# Changing a minibinder against phosphoserine phosphatase 1

The starting design is a 64-residue minibinder that lays two helices against a largely helical patch of phosphoserine phosphatase 1 from Rhodobacterales.

Target sequence: MNPIPDVYLLRHGETVWNKAGRIQGQMNSDLTDLGREQAKAQAGILKRLDIGLDDIGLYCSPLTRTRETAALALEGRDCTIDDRLIEIGCGEWEGLTPAERVARDPDIVSRCKTDLDLYFKAPGNEGLTALQARTAAFLADLTGPAVIVSHKVTLIVMRGLLTGLPDDKLSELTSRQGTVIHISGGQERHYE

Starting binder: MTFKELQKRLKKAKEAYEKRLADNPGGSDEEQRQIAAEFVGAVEVLIEQYRKDQANDDGDEDDE

Predicted starting complex, target first:
């Protein structure tokens, strides 16, 4: 059997801004104690999966929260830092709480029906197509199985590409911290 | 389609995408968005074909 491009997807652990409800985008905040526990739980999951981390491509977003998660989840192994794995740019809403977004852009907020809308309707956001293009370009460069440490929205888009999910169904995908998502042959398995 | 053939075709699609961007530096947002959408569509088609080939190659279709 030819090698299949298996990917193992890790979302960074909880951050201070996740806890405060602040949209982060490409800004950063520190992992919480729970966030570090979640990264260690991911290390345990990868160990139980026995995937040969010394023989697989390890990739990480450049943001501090993903690098800190990767350090714990991959037990200090070196990762290739790839800028294409960074979180969606959220424009004018980066750093804002829900109340601050309502105060600033009440009409836009009123049109947000799903959590994902916050990212794709934020004024000045990167846009779904641009995010899809950079994640597709990253996938095009993969030469074998990979572990990828990245962010909520970037990973949702990557999952949609790999599983053939239509864009209007992306909002149905869940994204839990402290888990590992394995995609093989277009099928997802979630490990806790 | 084999994984090696998938890699080759994805690389070719990425190179064409990068060339179109390079040939149009400072192109309008709409032009760049259109170029990106065509690339994404190409990638989606290739991944779908590979997924179908993996399902057939396994021979493990639903049995009644």
């Amino acid at each position: 059997m030819n090698p299949i491009p298996d990917v193992y997807l890790l979302r960074h652990g909880e951050t201070v801004w996740n806890k405060a409800g602040r949209i982060q985008g490409q800004m950063n905040s520190d992992l919480t104690d729970l966030g570090r526990e979640q990264a260690k739980a991911q290390a345990g999951i990868l160990k139980r999966l026995d995937i040969g981390l010394d023989d697989i491509g390890l990739y990480c977003s450049p943001l501090t929260r993903t690098r800190e998660t990767a350090a714990l989840a991959l037990e200090g192994r070196d990762c290739t830092i790839d800028d294409r794995l960074i979180e969606i740019g959220c424009g004018e809403w980066e750093g804002l709480t829900p109340a601050e977004r309502v105060a600033r852009d009440p009409d836009i907020v009123s049109r947000c029906k799903t959590d994902l809308d916050l990212y794709f309707k934020a004024p000045g956001n990167e846009g779904l197509t641009a995010l899809q293009a950079r994640t597709a370009a990253f996938l095009a460069d993969l030469t074998g199985p990979a572990v990828i440490v990245s962010h909520k929205v970037t990973l949702i888009v990557m999952r949609g590409l790999l599983t053939g999910l239509p864009d209007d169904k992306l909002s149905e995908l869940t994204s839990r911290q402290g888990t590992v998502i394995h995609i093989s042959g277009g099928q997802e398995r979630h490990y806790e | 389609m084999t994984f090696k053939e998938l890699q080759k075709r994805l690389k070719k699609a990425k190179e064409a995408y990068e060339k179109r961007l390079a040939d149009n530096p400072g192109g309008s947002d709409e032009e760049q968005r259109q170029i990106a959408a065509e690339f994404v569509g190409a990638v989606e088609v290739l991944i779908e074909q590979y997924r179908k080939d993996q399902a057939n190659d396994d021979g493990d279709e639903d049995d009644e």

The binder's first helix runs past target residues A137 to G144, while its second reaches from T129 across L161 and L162 to the target's N-terminal loop. All structures and binding effects here are inferred by computation, not observed. Each step alters the template, meaning the best design so far.

## Step 1

Q: Binder Y17, in the first helix, only grazes target A133. True or false: Y17→L is predicted to strengthen binding.

A: False; predicted binding gets much weaker, and the template stays. The variant finds no reliable placement on the target. So light a contact does not explain this, though the ring may support the binder's own fold.

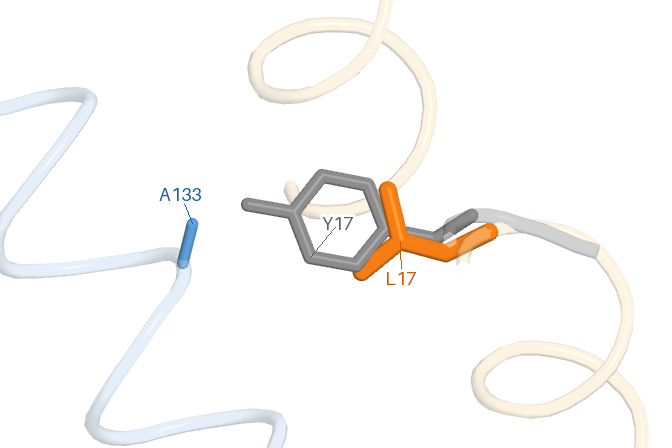
Y17→L beside target A133, with the old side chain gray, the new one orange and the target blue. These views use one predicted model apiece and draw its polar contacts as dashes; the description keeps to bonds found in a majority of the models.

## Step 2

Q: Binder R51, in the second helix, rests on target T163 and G186. Tell me whether R51→K affects predicted binding.

A: It seems to: binding weakens sharply, so R51 stays. No convincing complex emerges. Lysine keeps the charge, which suggests that arginine's reach or its broad, hydrogen-bonding tip matters here.

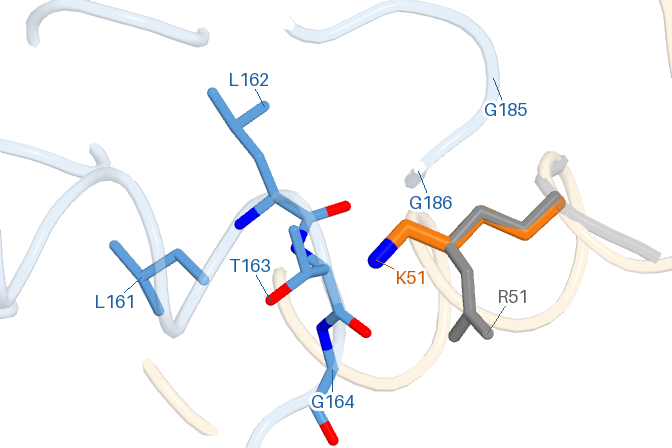
R51→K, laid onto the template's pose, near target L162, T163 and G186.

## Step 3

Q: In the binder's first helix, F3 packs against target P3, P5, T143 and G144. K11 and K14 form salt bridges with target D141, and K14 also lies against A137 and A140, near the like-charged R84. Is predicted binding worse or better with F3→L, K11→D and K14→A together?

A: Much worse, most likely, and none is kept. The binder's position becomes uncertain. The changes remove an aromatic ring and both salt bridges and put an acid near D141, but their effects cannot be separated.

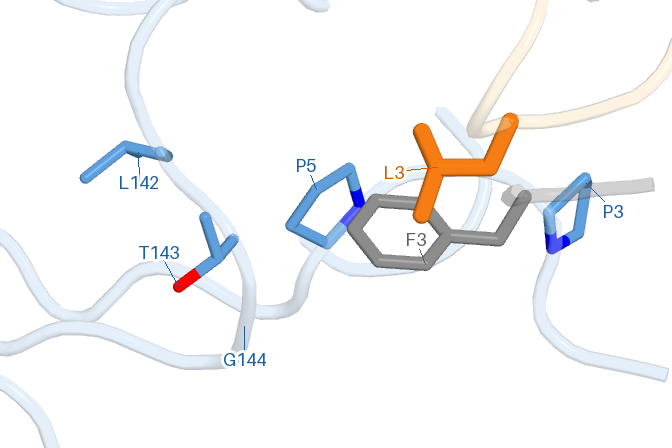
F3→L among target P3, P5, T143 and G144.

## Step 4

Q: Binder L10 packs against target A140. Late in the binder's second helix, Q54 brushes target I4 and D57 makes no lasting contact. Evaluate the combined effect of L10→M, Q54→L and D57→N on affinity.

A: Predicted affinity falls steeply, and the template stands. No dependable pose appears. Flexible methionine might fit A140 less well than leucine, but either of the other changes could be responsible.

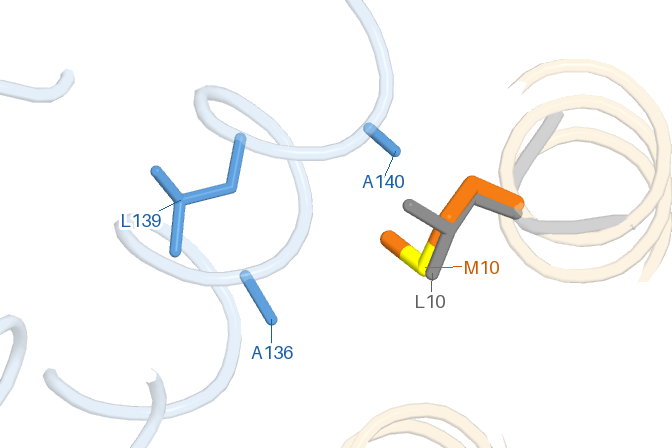
L10→M, laid onto the template's pose, near target A136, L139 and A140.

## Step 5

Q: Binder Q7, in the first helix, hydrogen-bonds to the backbone of target L142. True or false: Q7→L strengthens modelled binding.

A: False; it gets far weaker, and Q7 remains. The model cannot place this variant with confidence. Leucine's side chain cannot hydrogen-bond, so it probably leaves the target's loop backbone without a partner.

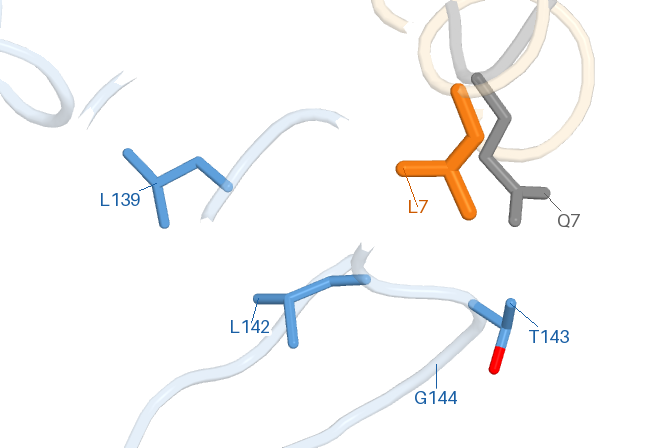
Q7→L, laid onto the template's pose, beside target L142, T143 and G144.

## Step 6

Q: Binder V40, midway along the second helix, packs against target Q132 and A133. Tell me whether V40→D affects binding.

A: It seems to: predicted binding weakens greatly, and the change is dropped. There is no settled pose. Burying a carboxylate against this uncharged surface would probably cost it water without supplying a countercharge.

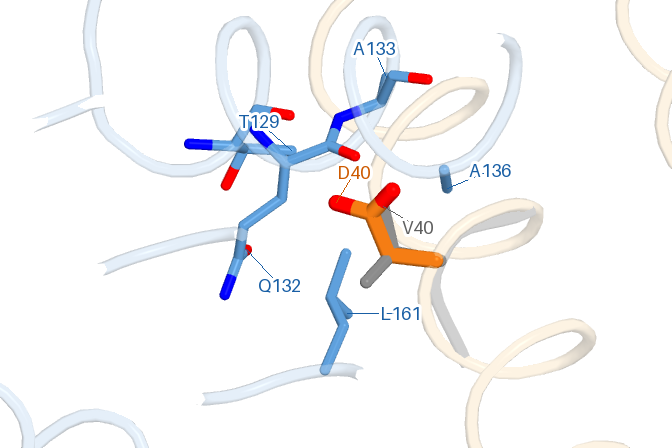
V40→D, laid onto the template's pose, near target Q132, A133 and A136.

## Step 7

Q: Binder R33, early in the second helix, leans on target T129. Can you tell me whether predicted binding gets worse or better with R33→H?

A: Better, most likely, and this becomes the template. H33 keeps the packing and adds a hydrogen bond to T129. The compact ring seems to present a polar atom at a suitable distance from the threonine.

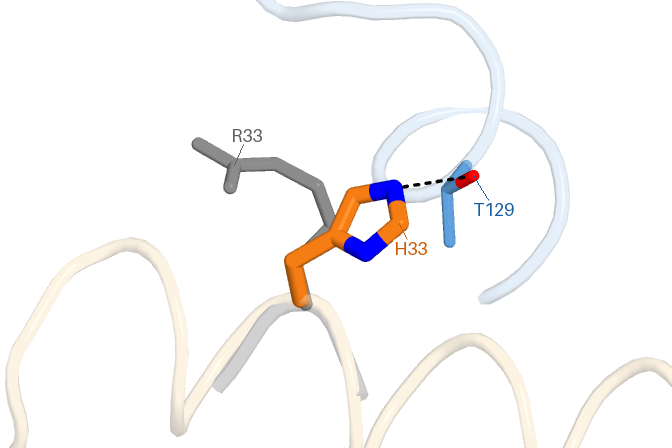
R33→H next to target T129.

## Step 8

Q: Binder E44, in the second helix, packs against target L161 and sits near the like-charged D167. Evaluate the effect of E44→K on affinity.

A: Predicted affinity increases greatly, and K44 joins H33 in the template. Lysine still lies against L161 and now forms a salt bridge with D167. Turning repulsion into attraction while preserving the packing probably explains the gain.

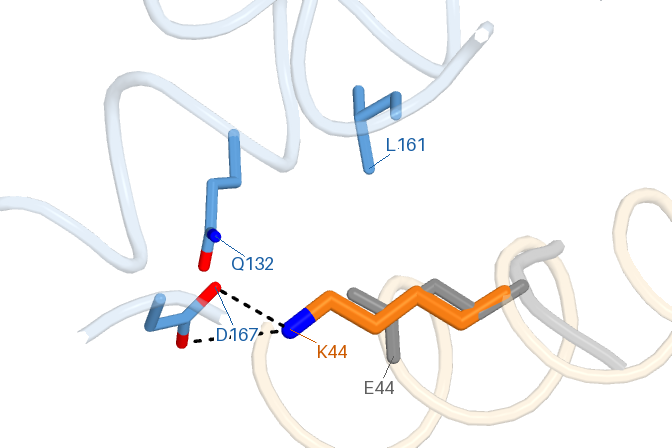
E44→K among target Q132, L161 and D167.

## Step 9

Q: Binder V43, in the second helix, packs against target A136. True or false: V43→W strengthens predicted binding.

A: False; it is essentially unchanged, and V43 stays. Tryptophan reaches target A136, L139, A140 and L161 and hydrogen-bonds to the L161 backbone, while binder Y17 settles against A133. However, binder Q7 loses its bond to L142, L10 leaves A140, and K44 stops packing on L161. The large ring apparently trades old contacts for new ones.

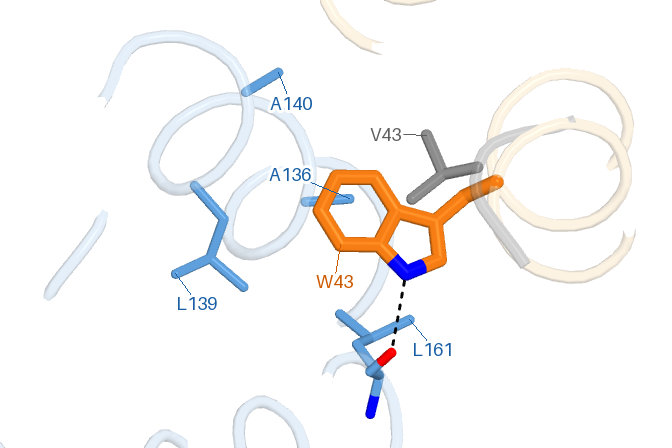
V43→W among target A136, L139, A140 and L161.

## Step 10

Q: Binder L10, in the first helix, rests on target A140. Tell me whether L10→I affects binding.

A: It seems to: modelled binding weakens, so leucine remains. Isoleucine still touches A140, and the contacts do not explain the loss. Its branch next to the backbone may suit this helix less well.

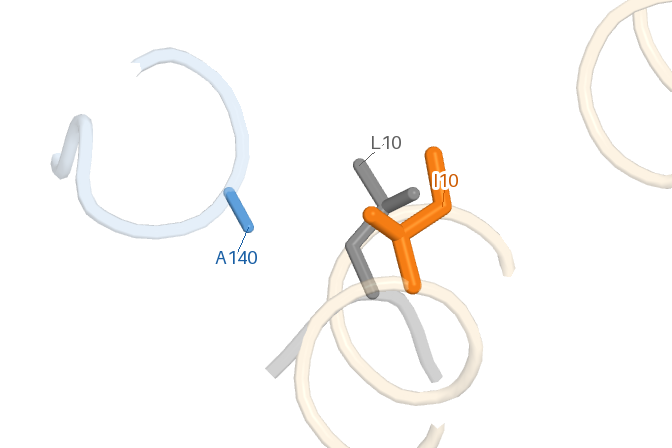
L10→I against target A140.

## Step 11

Q: Binder A37, in the second helix, just skims target T129. Does predicted binding get worse or better with A37→Y?

A: Most likely neither, and the template is unchanged. Tyrosine also only skims T129, though elsewhere binder F3 picks up target N2. The added bulk seems to find little to pack against.

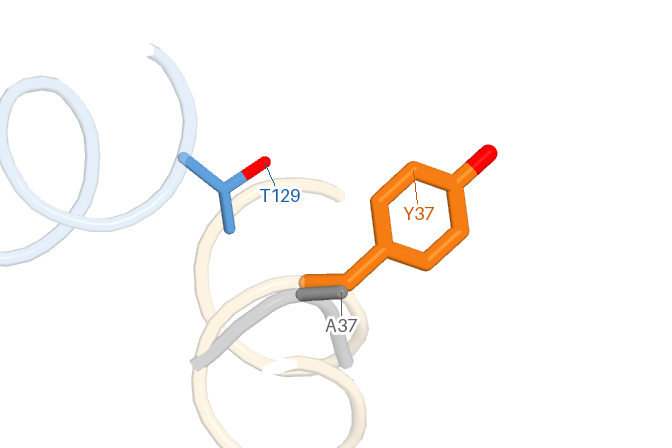
A37→Y near target T129.

## Step 12

Q: Binder K44 lies against target L161 and pairs with D167. Evaluate the effect of K44→H on affinity.

A: Computed affinity decreases, and K44 stays. Histidine makes only glancing contact with target Q132, L161 and D167, although binder Y50 gains backbone hydrogen bonds to target N2 and P3. Shorter and mostly neutral, histidine probably cannot replace lysine's salt bridge and packing.

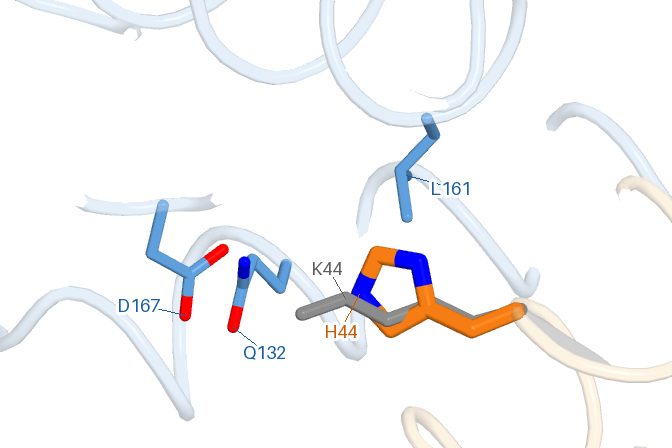
K44→H near target Q132, L161 and D167.

## Step 13

Q: Binder I47, in the second helix, packs against target L162. Q54, further along, and D60, in the tail, have no lasting target contact in this template. True or false: I47→F, Q54→V and D60→T together strengthen predicted binding.

A: True, it improves, and all three enter the template. F47 spans target L139 and L162, V54 meets target P3, and T60 stays clear. Binder F3 gains packing on T143, and R51 swaps a backbone hydrogen bond from T163 to L162. Broader nonpolar contact is a plausible reason, but no single change can take the credit.

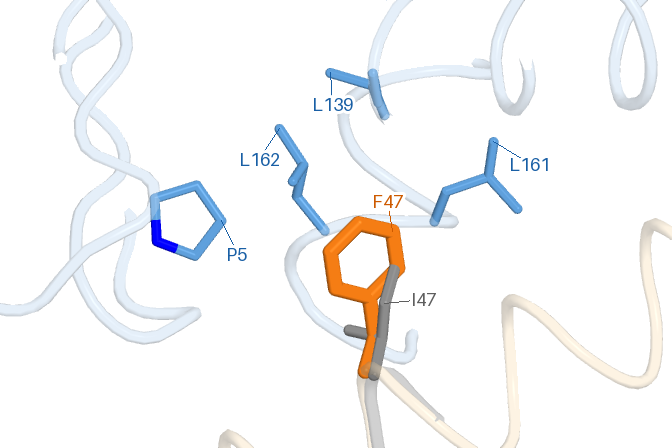
I47→F among target P5, L139, L161 and L162.

## Step 14

Q: Binder E31, early in the second helix, has no steady contact with the target. Tell me whether E31→K affects predicted binding.

A: It doesn't appear to, and E31 stays. Lysine makes no steady contact either. Reversing a charge probably matters little without a partner nearby.

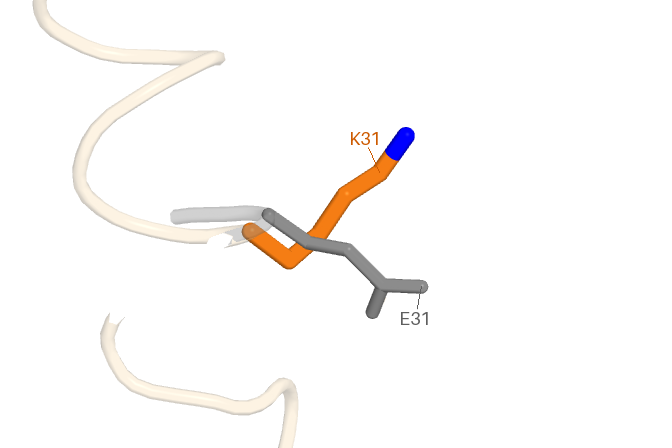
E31→K, with no target residue close enough to be drawn.

## Step 15

Q: Binder L10 rests on target A140, and F47 on L139 and L162. Binder R51 hydrogen-bonds to the backbones of L161 and L162 and packs against T163 and G186. Is predicted binding worse or better with L10→V, F47→H and R51→Q together?

A: Far worse, most likely, and the template stands. No trustworthy pose results. The changes shrink one nonpolar contact, make another polar and remove arginine's tip. Steps 2 and 10 suggest that positions 51 and 10 are sensitive, but the blame cannot be divided.

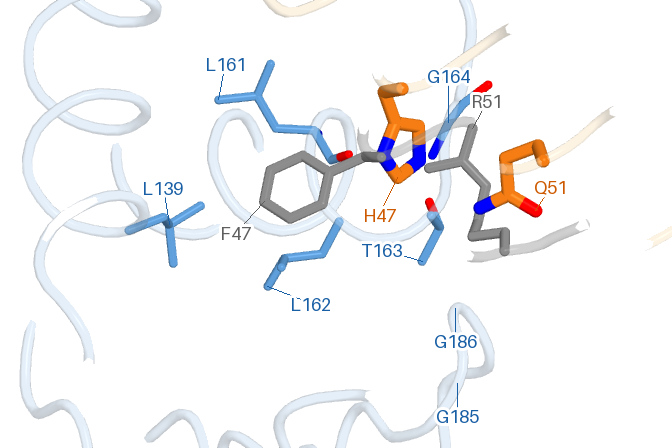
R51→Q and F47→H near target L139, L161, L162, T163 and G186.

## The final design and what the target wants

The best design comes from step 13 and carries R33→H, E44→K, I47→F, Q54→V and D60→T. Its interface is confidently modelled, and its predicted binding is far better than the starting design's.

Final binder: MTFKELQKRLKKAKEAYEKRLADNPGGSDEEQHQIAAEFVGAVKVLFEQYRKDVANDDGTEDDE

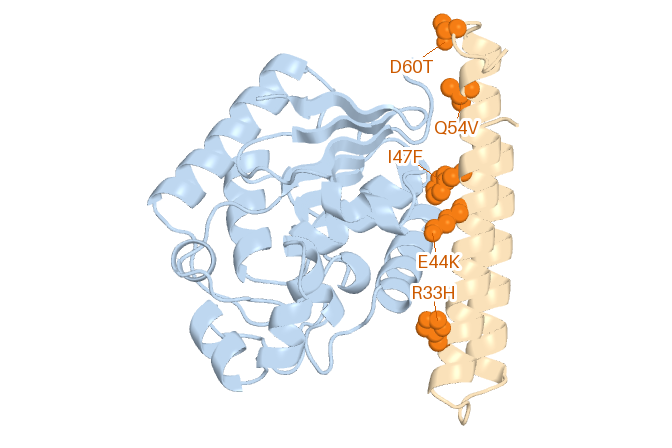
The whole final complex, with the target pale blue, the binder pale orange and side chains that differ from the start as orange spheres.

The predictions favor a nonpolar core on the binder: L10 against target A140, and F39, V40 and V43 along target Q132 to A137. F47 extends this core to target L139 and L162, though it is introduced only alongside other changes. Binder F3, L6, Y50 and V54 cover the target's N-terminal loop.

Around that core, they favor well-matched polar groups: a long positive side chain at binder position 44 for target D167, histidine at 33 for T129, glutamine at 7 for the L142 and T143 backbone, and arginine at 51 for the L161 and L162 backbone. Binder K14 also keeps its salt bridge with target D141.

They disfavor an acid at binder position 40 or 44, histidine at 44, lysine at 51, isoleucine at 10, and leucine at 7 or 17. Extra bulk at 37 or 43 and a charge reversal at 31 bring no predicted gain.